# Recognizing an acyl carrier protein with an antibody Fv

A surface that mixes nonpolar, polar and acidic side chains poses a double problem: a binder must shield the hydrocarbon from water while leaving the polar groups solvated or suitably paired. Here that surface is formed by helices and loops of an acyl carrier protein from Streptosporangiaceae. All structures and changes in binding described here are computed estimates, with no experimental test behind them.

Target: MSSEARADQDVRARIRSIILQVAPNPEGVRASETRLIEDLGYHSLALLELGFTMEDEFDLPPLDQAQVQHITTVEEVEDLVLDLLRASAEG

Starting Fv: VH: QVQLQESGPGLVKPSETLSVTCTVSGGSIIGWRDFWGWIRQPPGKGLEWIGSIFGEDYTSYNPSLKSRVTISVDTSKNQFSLKLSSVTAADTAVYYCARIMIIREKSRRRIPIFLIEHWGQGTLVTVSS VL: DIQMTQSPSTLSASVGDSVTITCRASQSISSALAWYQQKPGKAPKLLIYKADTLESGVPSRFSGSGSGTEFTLTISSLQPDDFATYYCQQQLSFEPTFGQGTKLEIK

The two are predicted to dock like this:
Amino acid sequence: MSSEARADQDVRARIRSIILQVAPNPEGVRASETRLIEDLGYHSLALLELGFTMEDEFDLPPLDQAQVQHITTVEEVEDLVLDLLRASAEG
Amino acid sequence: QVQLQESGPGLVKPSETLSVTCTVSGGSIIGWRDFWGWIRQPPGKGLEWIGSIFGEDYTSYNPSLKSRVTISVDTSKNQFSLKLSSVTAADTAVYYCARIMIIREKSRRRIPIFLIEHWGQGTLVTVSS
Amino acid sequence: DIQMTQSPSTLSASVGDSVTITCRASQSISSALAWYQQKPGKAPKLLIYKADTLESGVPSRFSGSGSGTEFTLTISSLQPDDFATYYCQQQLSFEPTFGQGTKLEIK
Repeated sequence: MSSEARADQDVRARIRSIILQVAPNPEGVRASETRLIEDLGYHSLALLELGFTMEDEFDLPPLDQAQVQHITTVEEVEDLVLDLLRASAEG
Repeated sequence: QVQLQESGPGLVKPSETLSVTCTVSGGSIIGWRDFWGWIRQPPGKGLEWIGSIFGEDYTSYNPSLKSRVTISVDTSKNQFSLKLSSVTAADTAVYYCARIMIIREKSRRRIPIFLIEHWGQGTLVTVSS
Repeated sequence: DIQMTQSPSTLSASVGDSVTITCRASQSISSALAWYQQKPGKAPKLLIYKADTLESGVPSRFSGSGSGTEFTLTISSLQPDDFATYYCQQQLSFEPTFGQGTKLEIK
């Protein structure tokens, strides 16, 4: 495993920890594909709080609708944040 | 640019339900940082917030009106609506819909503020026998 | 619930005058305060937000100041277009509350 892949896994673990801290129902986590609404009980206000927390934790610009409209799972949140961090490092 | 337009019948009889709809254009009502609100103004009087909705599932209402107010979203039409039950002459007002935007400075630890920059043109609803 | 108290209710002035309108919050709202101008038959128009930040296109003769619980709107060198009703509004919560308004009338 490359050092870049290990760094990505460390970031994903941090993101998962935040998702569970904000989640209305953190005990709904599953071994595979965990859904924000159906499994963790996220409602619209909790999703907003998660967005603010991610922006603060990772120093992201304000997330907009186009970036988040298709996100339904924990892994998709991880993918989005990693993509934004990679874009920032390149610029 | 986001634009808001109120529509509704304009005249409502006492004890009936007042209903006004706001059509949003130039942007999606399903945004994740916008609250969609109703504000009214009785003739010659000040502005009163009625209630707001965020997403499809979070509503907040002015405590003085809470027992009579429902706000809902129709995502397929990009609209949100106000229903106010058991109206009296005191409910005669211009009804405005509004976009309540959340603004945070990029620098963290700043308290977010709620900005009302986009208002509809308003629609007068008269409650009369 | 954050109550906003605005004074005066009515203010008479002449073109060229400078006027000050005061808004007081029932609890600290930091700098989270907006000012609106409203003319008859029109929706309110945003003038100032975050207590002292002018909205784009608003003339510099409008200025805002204050923090905590006490805020002011100052209009220097009044123009005919400035005779209108002015509202303050707290921006701290998504449940906005407004001052009762100040009608600025031509003397």

Binder residues are marked VH or VL, and numbering runs sequentially along each chain. Each candidate adds one mutation to the incumbent, the best design so far.

## 1. VH Arg33 to Gly

With VH Arg33 changed to Gly in CDR-H1, predicted affinity rises, and the candidate becomes the incumbent. The starting Fv cannot be placed reliably on the target, whereas this one can. Glycine makes no lasting contact, so the benefit plausibly comes from removing an obstructive side chain or freeing the loop's backbone.

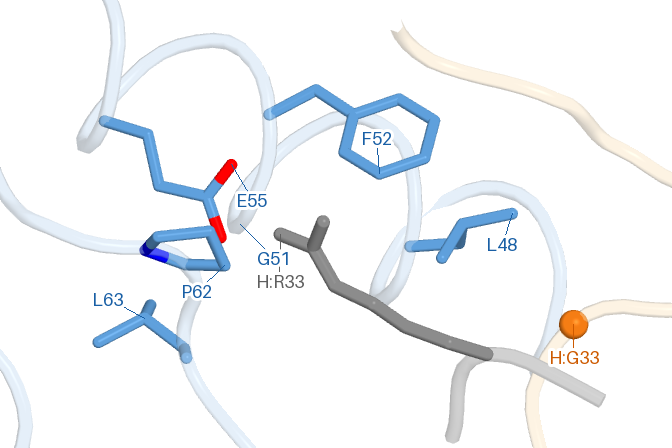
VH Arg33 (gray) to Gly (orange), with target residues in blue, including Leu48, Phe52 and Glu55. Each close-up shows one of several predicted models, with close polar atoms joined by dashes; some don't hold up in repeat predictions, and the text doesn't count them.

## 2. VH Arg104 to Tyr

Mutating VH Arg104 to Tyr in CDR-H3 makes predicted affinity fall sharply. Arginine lies against target Phe52 and forms salt bridges with target Glu55 and Asp56. Tyrosine cannot supply that charge, which may explain why no dependable binding orientation remains. Arginine stays.

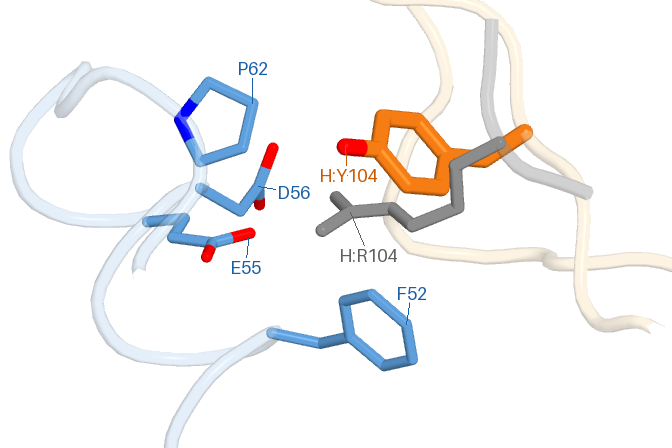
VH Arg104 to Tyr, with target Phe52, Glu55, Asp56 and Pro62.

## 3. VH Gly55 to Gln

VH Gly55 to Gln alters CDR-H2, and predicted affinity falls. Glycine only grazes target Ser44; glutamine rests against it and adds a hydrogen bond. Elsewhere, VH Arg109 gains a salt bridge to target Asp59 and VH Pro112 meets target Phe52, while VH Asp57 leaves target His43. The added contacts may not repay the disturbance to a loop suited to glycine, which is retained.

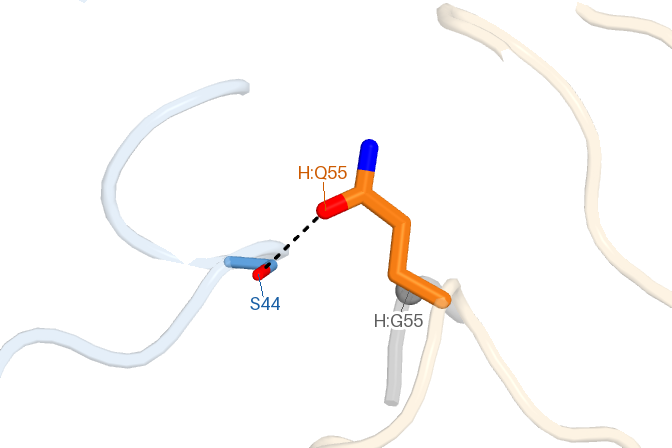
VH Gly55 to Gln beside target Ser44.

## 4. VL Ser30 to Tyr

When VL Ser30 is changed to Tyr in CDR-L1, predicted affinity falls, so the incumbent stands. Neither residue engages the target consistently. The only new contact, between VH Pro112 and target Phe52, does not explain the loss.

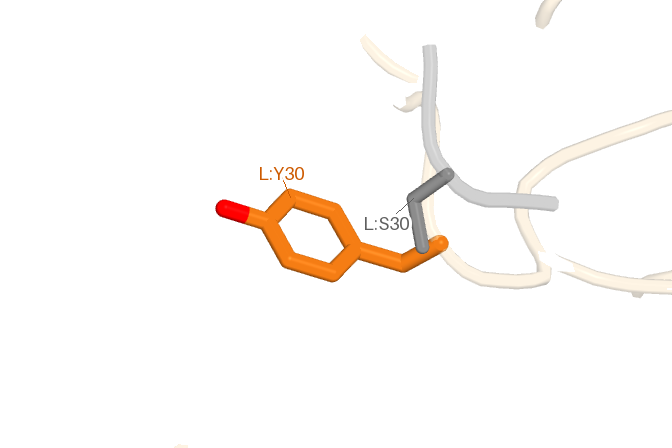
VL Ser30 to Tyr, with no target residue near enough to show.

## 5. VH Pro112 to Leu

In CDR-H3, VH Pro112 to Leu brings a fall in predicted affinity and is discarded. Leucine reaches target Phe52, whereas the incumbent's proline has no persistent partner. Proline restricts backbone motion, and that restraint may be worth more than the added nonpolar contact.

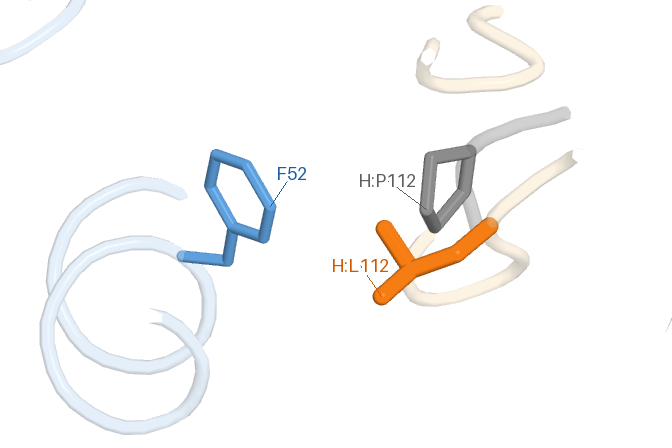
VH Pro112 to Leu beside target Phe52.

## 6. VH Phe54 to Tyr

VH Phe54 to Tyr adds a hydroxyl to CDR-H2, and predicted affinity rises. Both rings sit against target Ser44, Leu45 and Leu48. The differences lie elsewhere: VH Trp32 gains contact with target Leu47, Gly51 and Asp64, while VH Asp57 loses touch with target His43. Better seating of the tryptophan is a plausible cause. This candidate is the new incumbent.

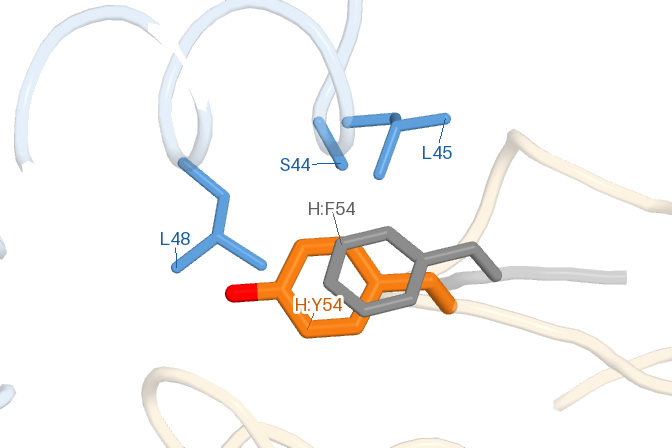
VH Phe54 to Tyr, with target Ser44, Leu45 and Leu48.

## 7. VH Pro112 to Leu

VH Pro112 to Leu returns, now alongside VH Tyr54, and predicted affinity again falls. Leucine once more makes a contact with target Phe52 that proline lacks. The repetition supports a structural role for proline, which stays.

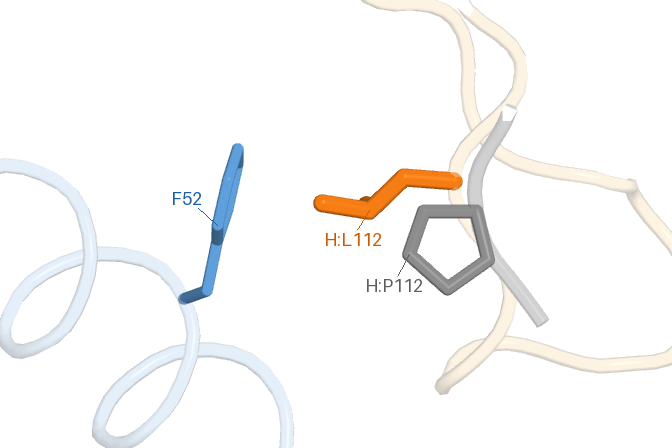
VH Pro112 to Leu, shown with target Phe52.

## 8. VH Gly31 to Gln

On changing VH Gly31 to Gln in CDR-H1, predicted affinity rises, and the mutation is carried forward. Both residues merely brush target Gln65, so the contacts leave the improvement unexplained.

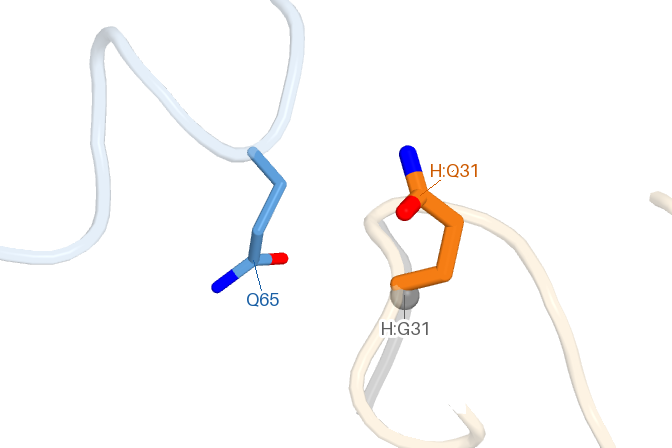
VH Gly31 to Gln near target Gln65.

## 9. VH Phe35 to Leu

This candidate carries VH Phe35 to Leu in CDR-H1, and its predicted affinity falls steeply. The phenyl ring lies against target Leu45 and Leu48, but leucine holds neither. Nonpolar character alone seems insufficient without the ring's reach and breadth. The incumbent keeps phenylalanine.

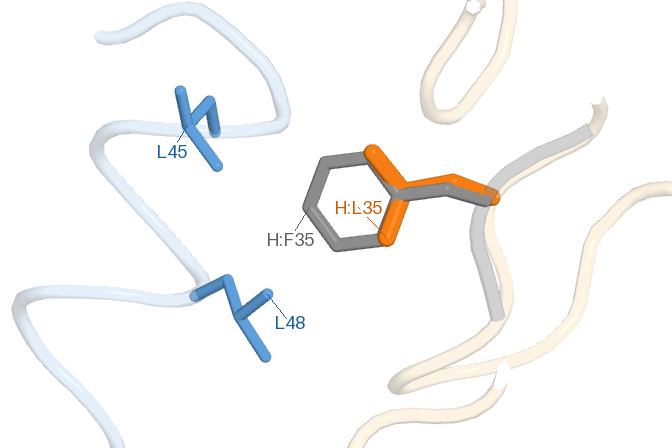
VH Phe35 to Leu, with target Leu45 and Leu48.

## 10. VH Arg110 to Gly

VH Arg110 to Gly in CDR-H3 leaves predicted affinity about the same and is not adopted. Neither residue has a stable target partner. Unlike VH Arg104, this arginine appears dispensable, suggesting that positive charge helps mainly where it is paired.

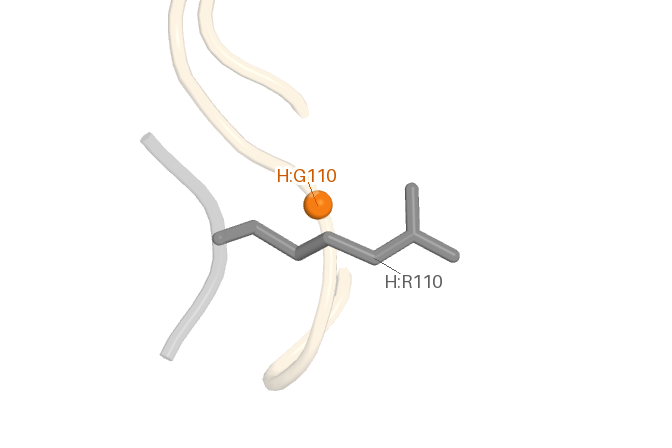
VH Arg110 to Gly, with no target residue close enough to draw.

## 11. VH Ser60 to His

After VH Ser60 is mutated to His in CDR-H2, predicted affinity falls. Neither side chain maintains contact with the target, and the interface offers no clear reason for the loss. Serine remains.

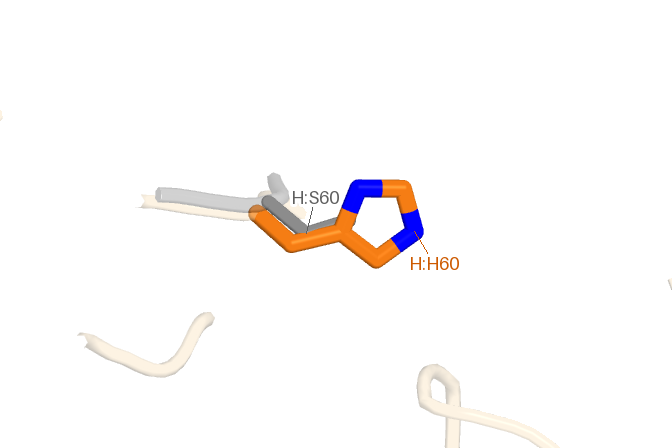
VH Ser60 to His, with no target residue within drawing range.

## 12. VH Tyr58 to Asp

VH Tyr58 to Asp puts another carboxylate in CDR-H2, and predicted affinity falls. Like tyrosine, aspartate touches target His43 and Leu45, and it adds hydrogen bonds to that histidine and to the backbone of target Ser44 and Leu45. VH Gln31 also settles against target Gln65, and VH Arg110 forms salt bridges with target Glu55 and Asp56.

However, VH Asp57 loses its hydrogen bond to the backbone of target Ser44. The adjacent carboxylates may compete for one site, and burying another charge carries a desolvation cost. Tyrosine is kept.

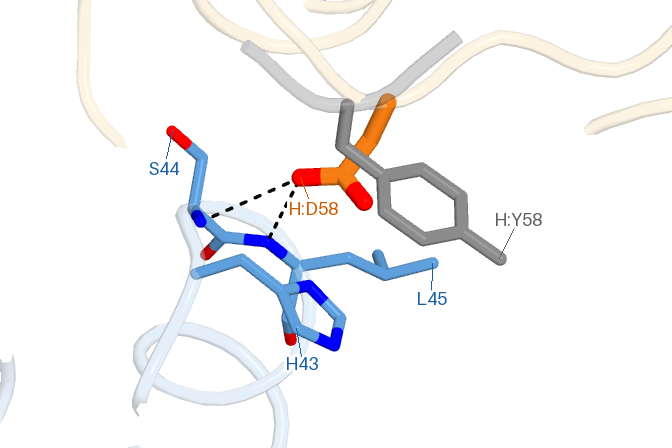
VH Tyr58 to Asp, with target His43, Ser44 and Leu45.

## 13. VH Glu56 to Gln

With VH Glu56 changed to Gln in CDR-H2, predicted affinity holds roughly level, and the incumbent stands. Acid and amide alike only skim target Ser44, so this charge seems to contribute little.

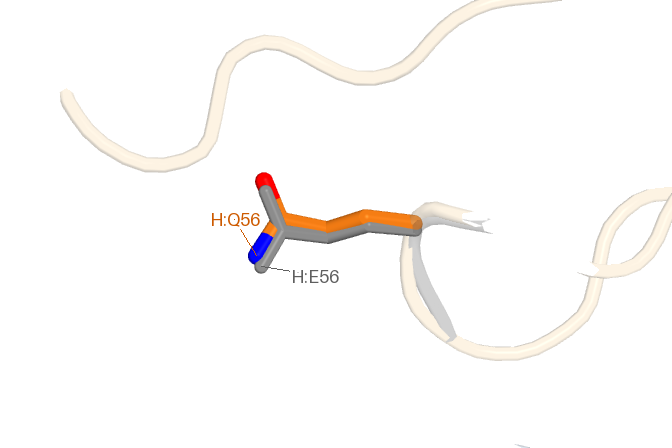
VH Glu56 to Gln, with no target residue drawn.

## 14. VH Asp57 to Asn

VH Asp57 to Asn neutralizes the next position, and predicted affinity falls sharply. In the current incumbent, aspartate touches target His43 and hydrogen-bonds to both the backbone and side chain of target Ser44. Asparagine keeps only a glancing contact with that serine. The serine begins a helix, where exposed backbone NH groups generally welcome a carboxylate, so a neutral amide is probably a poor substitute. Aspartate stays.

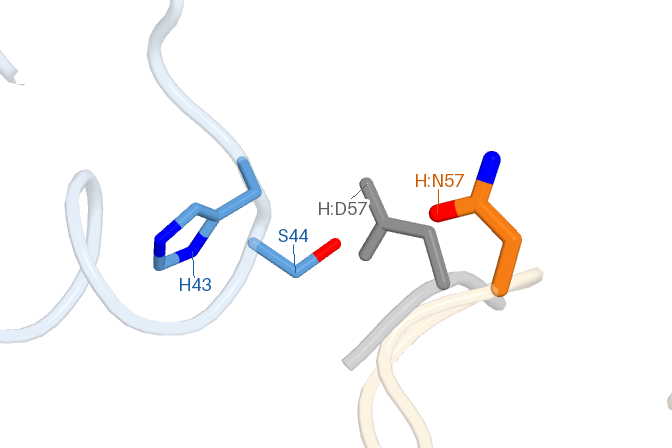
VH Asp57 to Asn, with target His43 and Ser44.

## 15. VH Tyr54 to His

Changing VH Tyr54 to His produces a large fall in predicted affinity, and tyrosine is retained. Histidine still touches target Ser44 and Leu48 and adds hydrogen bonds to the serine, while VH Ile102 gains contact with that leucine. But histidine misses target Leu45, which both phenylalanine and tyrosine cover. A larger, less polar ring apparently matters more here than hydrogen bonding.

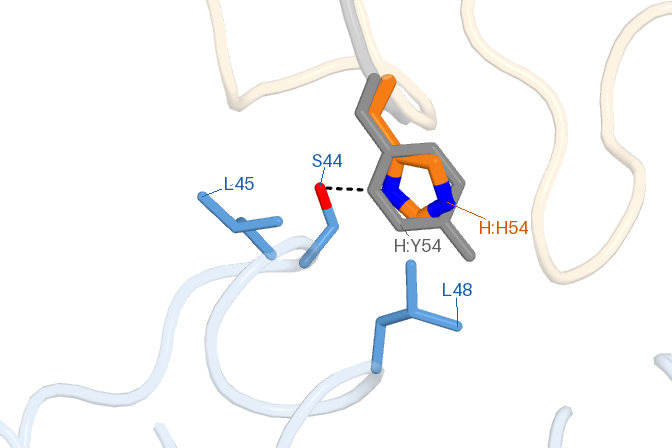
VH Tyr54 to His, with target Ser44, Leu45 and Leu48.

## 16. VH Arg108 to Tyr

For VH Arg108 to Tyr in CDR-H3, predicted affinity is essentially unchanged. Tyrosine leans on target Asp56, whereas arginine has no regular contact. A ring laid against a carboxylate presumably earns little, and the mutation is not carried forward.

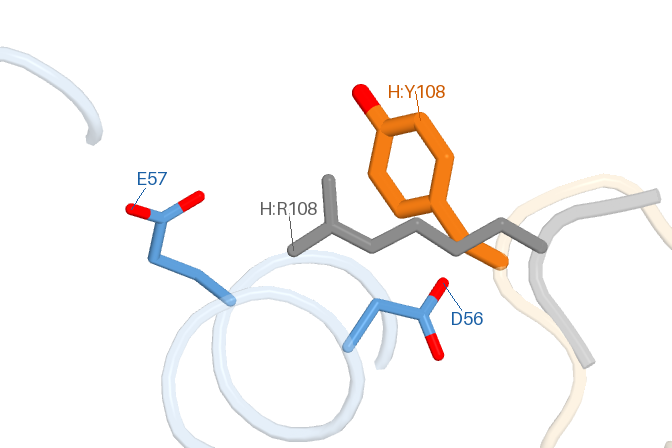
VH Arg108 to Tyr near target Asp56 and Glu57.

## 17. VH Tyr58 to Arg

VH Tyr58 to Arg places a cation in CDR-H2, and predicted affinity falls steeply. Tyrosine rests against target His43 and Leu45; with arginine, the complex can no longer be modeled with confidence. Since aspartate also fares worse, this position seems to prefer a neutral ring to either charge. The incumbent stands.

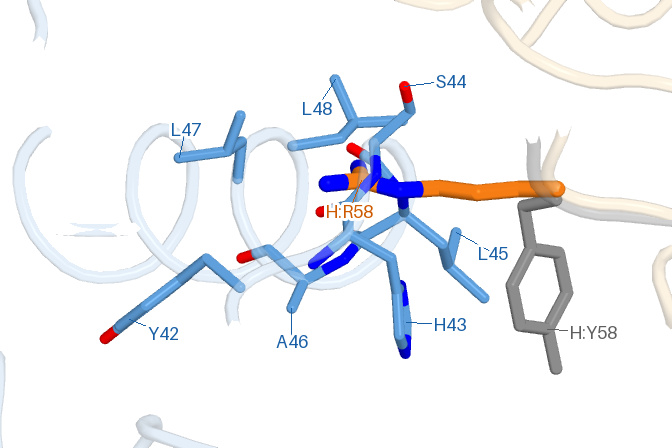
VH Tyr58 to Arg, overlaid on the earlier design's pose, with target residues Tyr42 through Leu48.

## The resulting design

The best design is candidate 8, which combines VH Arg33 to Gly, VH Phe54 to Tyr and VH Gly31 to Gln. Its predicted affinity is far above that of the starting Fv, and its interface is modeled with confidence.

Final Fv: VH: QVQLQESGPGLVKPSETLSVTCTVSGGSIIQWGDFWGWIRQPPGKGLEWIGSIYGEDYTSYNPSLKSRVTISVDTSKNQFSLKLSSVTAADTAVYYCARIMIIREKSRRRIPIFLIEHWGQGTLVTVSS VL: DIQMTQSPSTLSASVGDSVTITCRASQSISSALAWYQQKPGKAPKLLIYKADTLESGVPSRFSGSGSGTEFTLTISSLQPDDFATYYCQQQLSFEPTFGQGTKLEIK

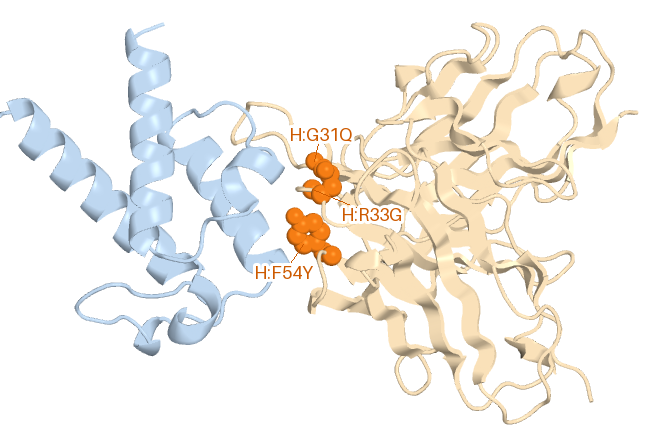
The whole final complex, with the target pale blue, the binder pale orange and side chains that differ from the start as orange spheres.

## What this target asks of a binder

The predictions favor broad aromatic side chains over the target's helical leucines. VH Phe35 and VH Tyr54 cover target Leu45 and Leu48, with VH Tyr58 and VL Phe94 joining them at Leu45. VH Trp32 spans target Leu47, Leu48, Gly51, Leu63, Asp64, Gln65 and Val68, with a backbone hydrogen bond to the glutamine.

Around this patch, they favor precisely placed charges: the carboxylate of VH Asp57 at target Ser44, and VH Arg104 at target Glu55 and Asp56. That arginine also shares target Phe52 with VH Ile102. In supporting positions, the preferred residues are VH Gln31, VH Gly33, VH Gly55 and VH Pro112.

The models argue against shrinking the side chains at VH 35 and 54, putting a charge at VH 58, or neutralizing VH 57 or 104. Extra contacts alone are a poor guide, since several candidates gain hydrogen bonds or nonpolar contact while their predicted affinity falls.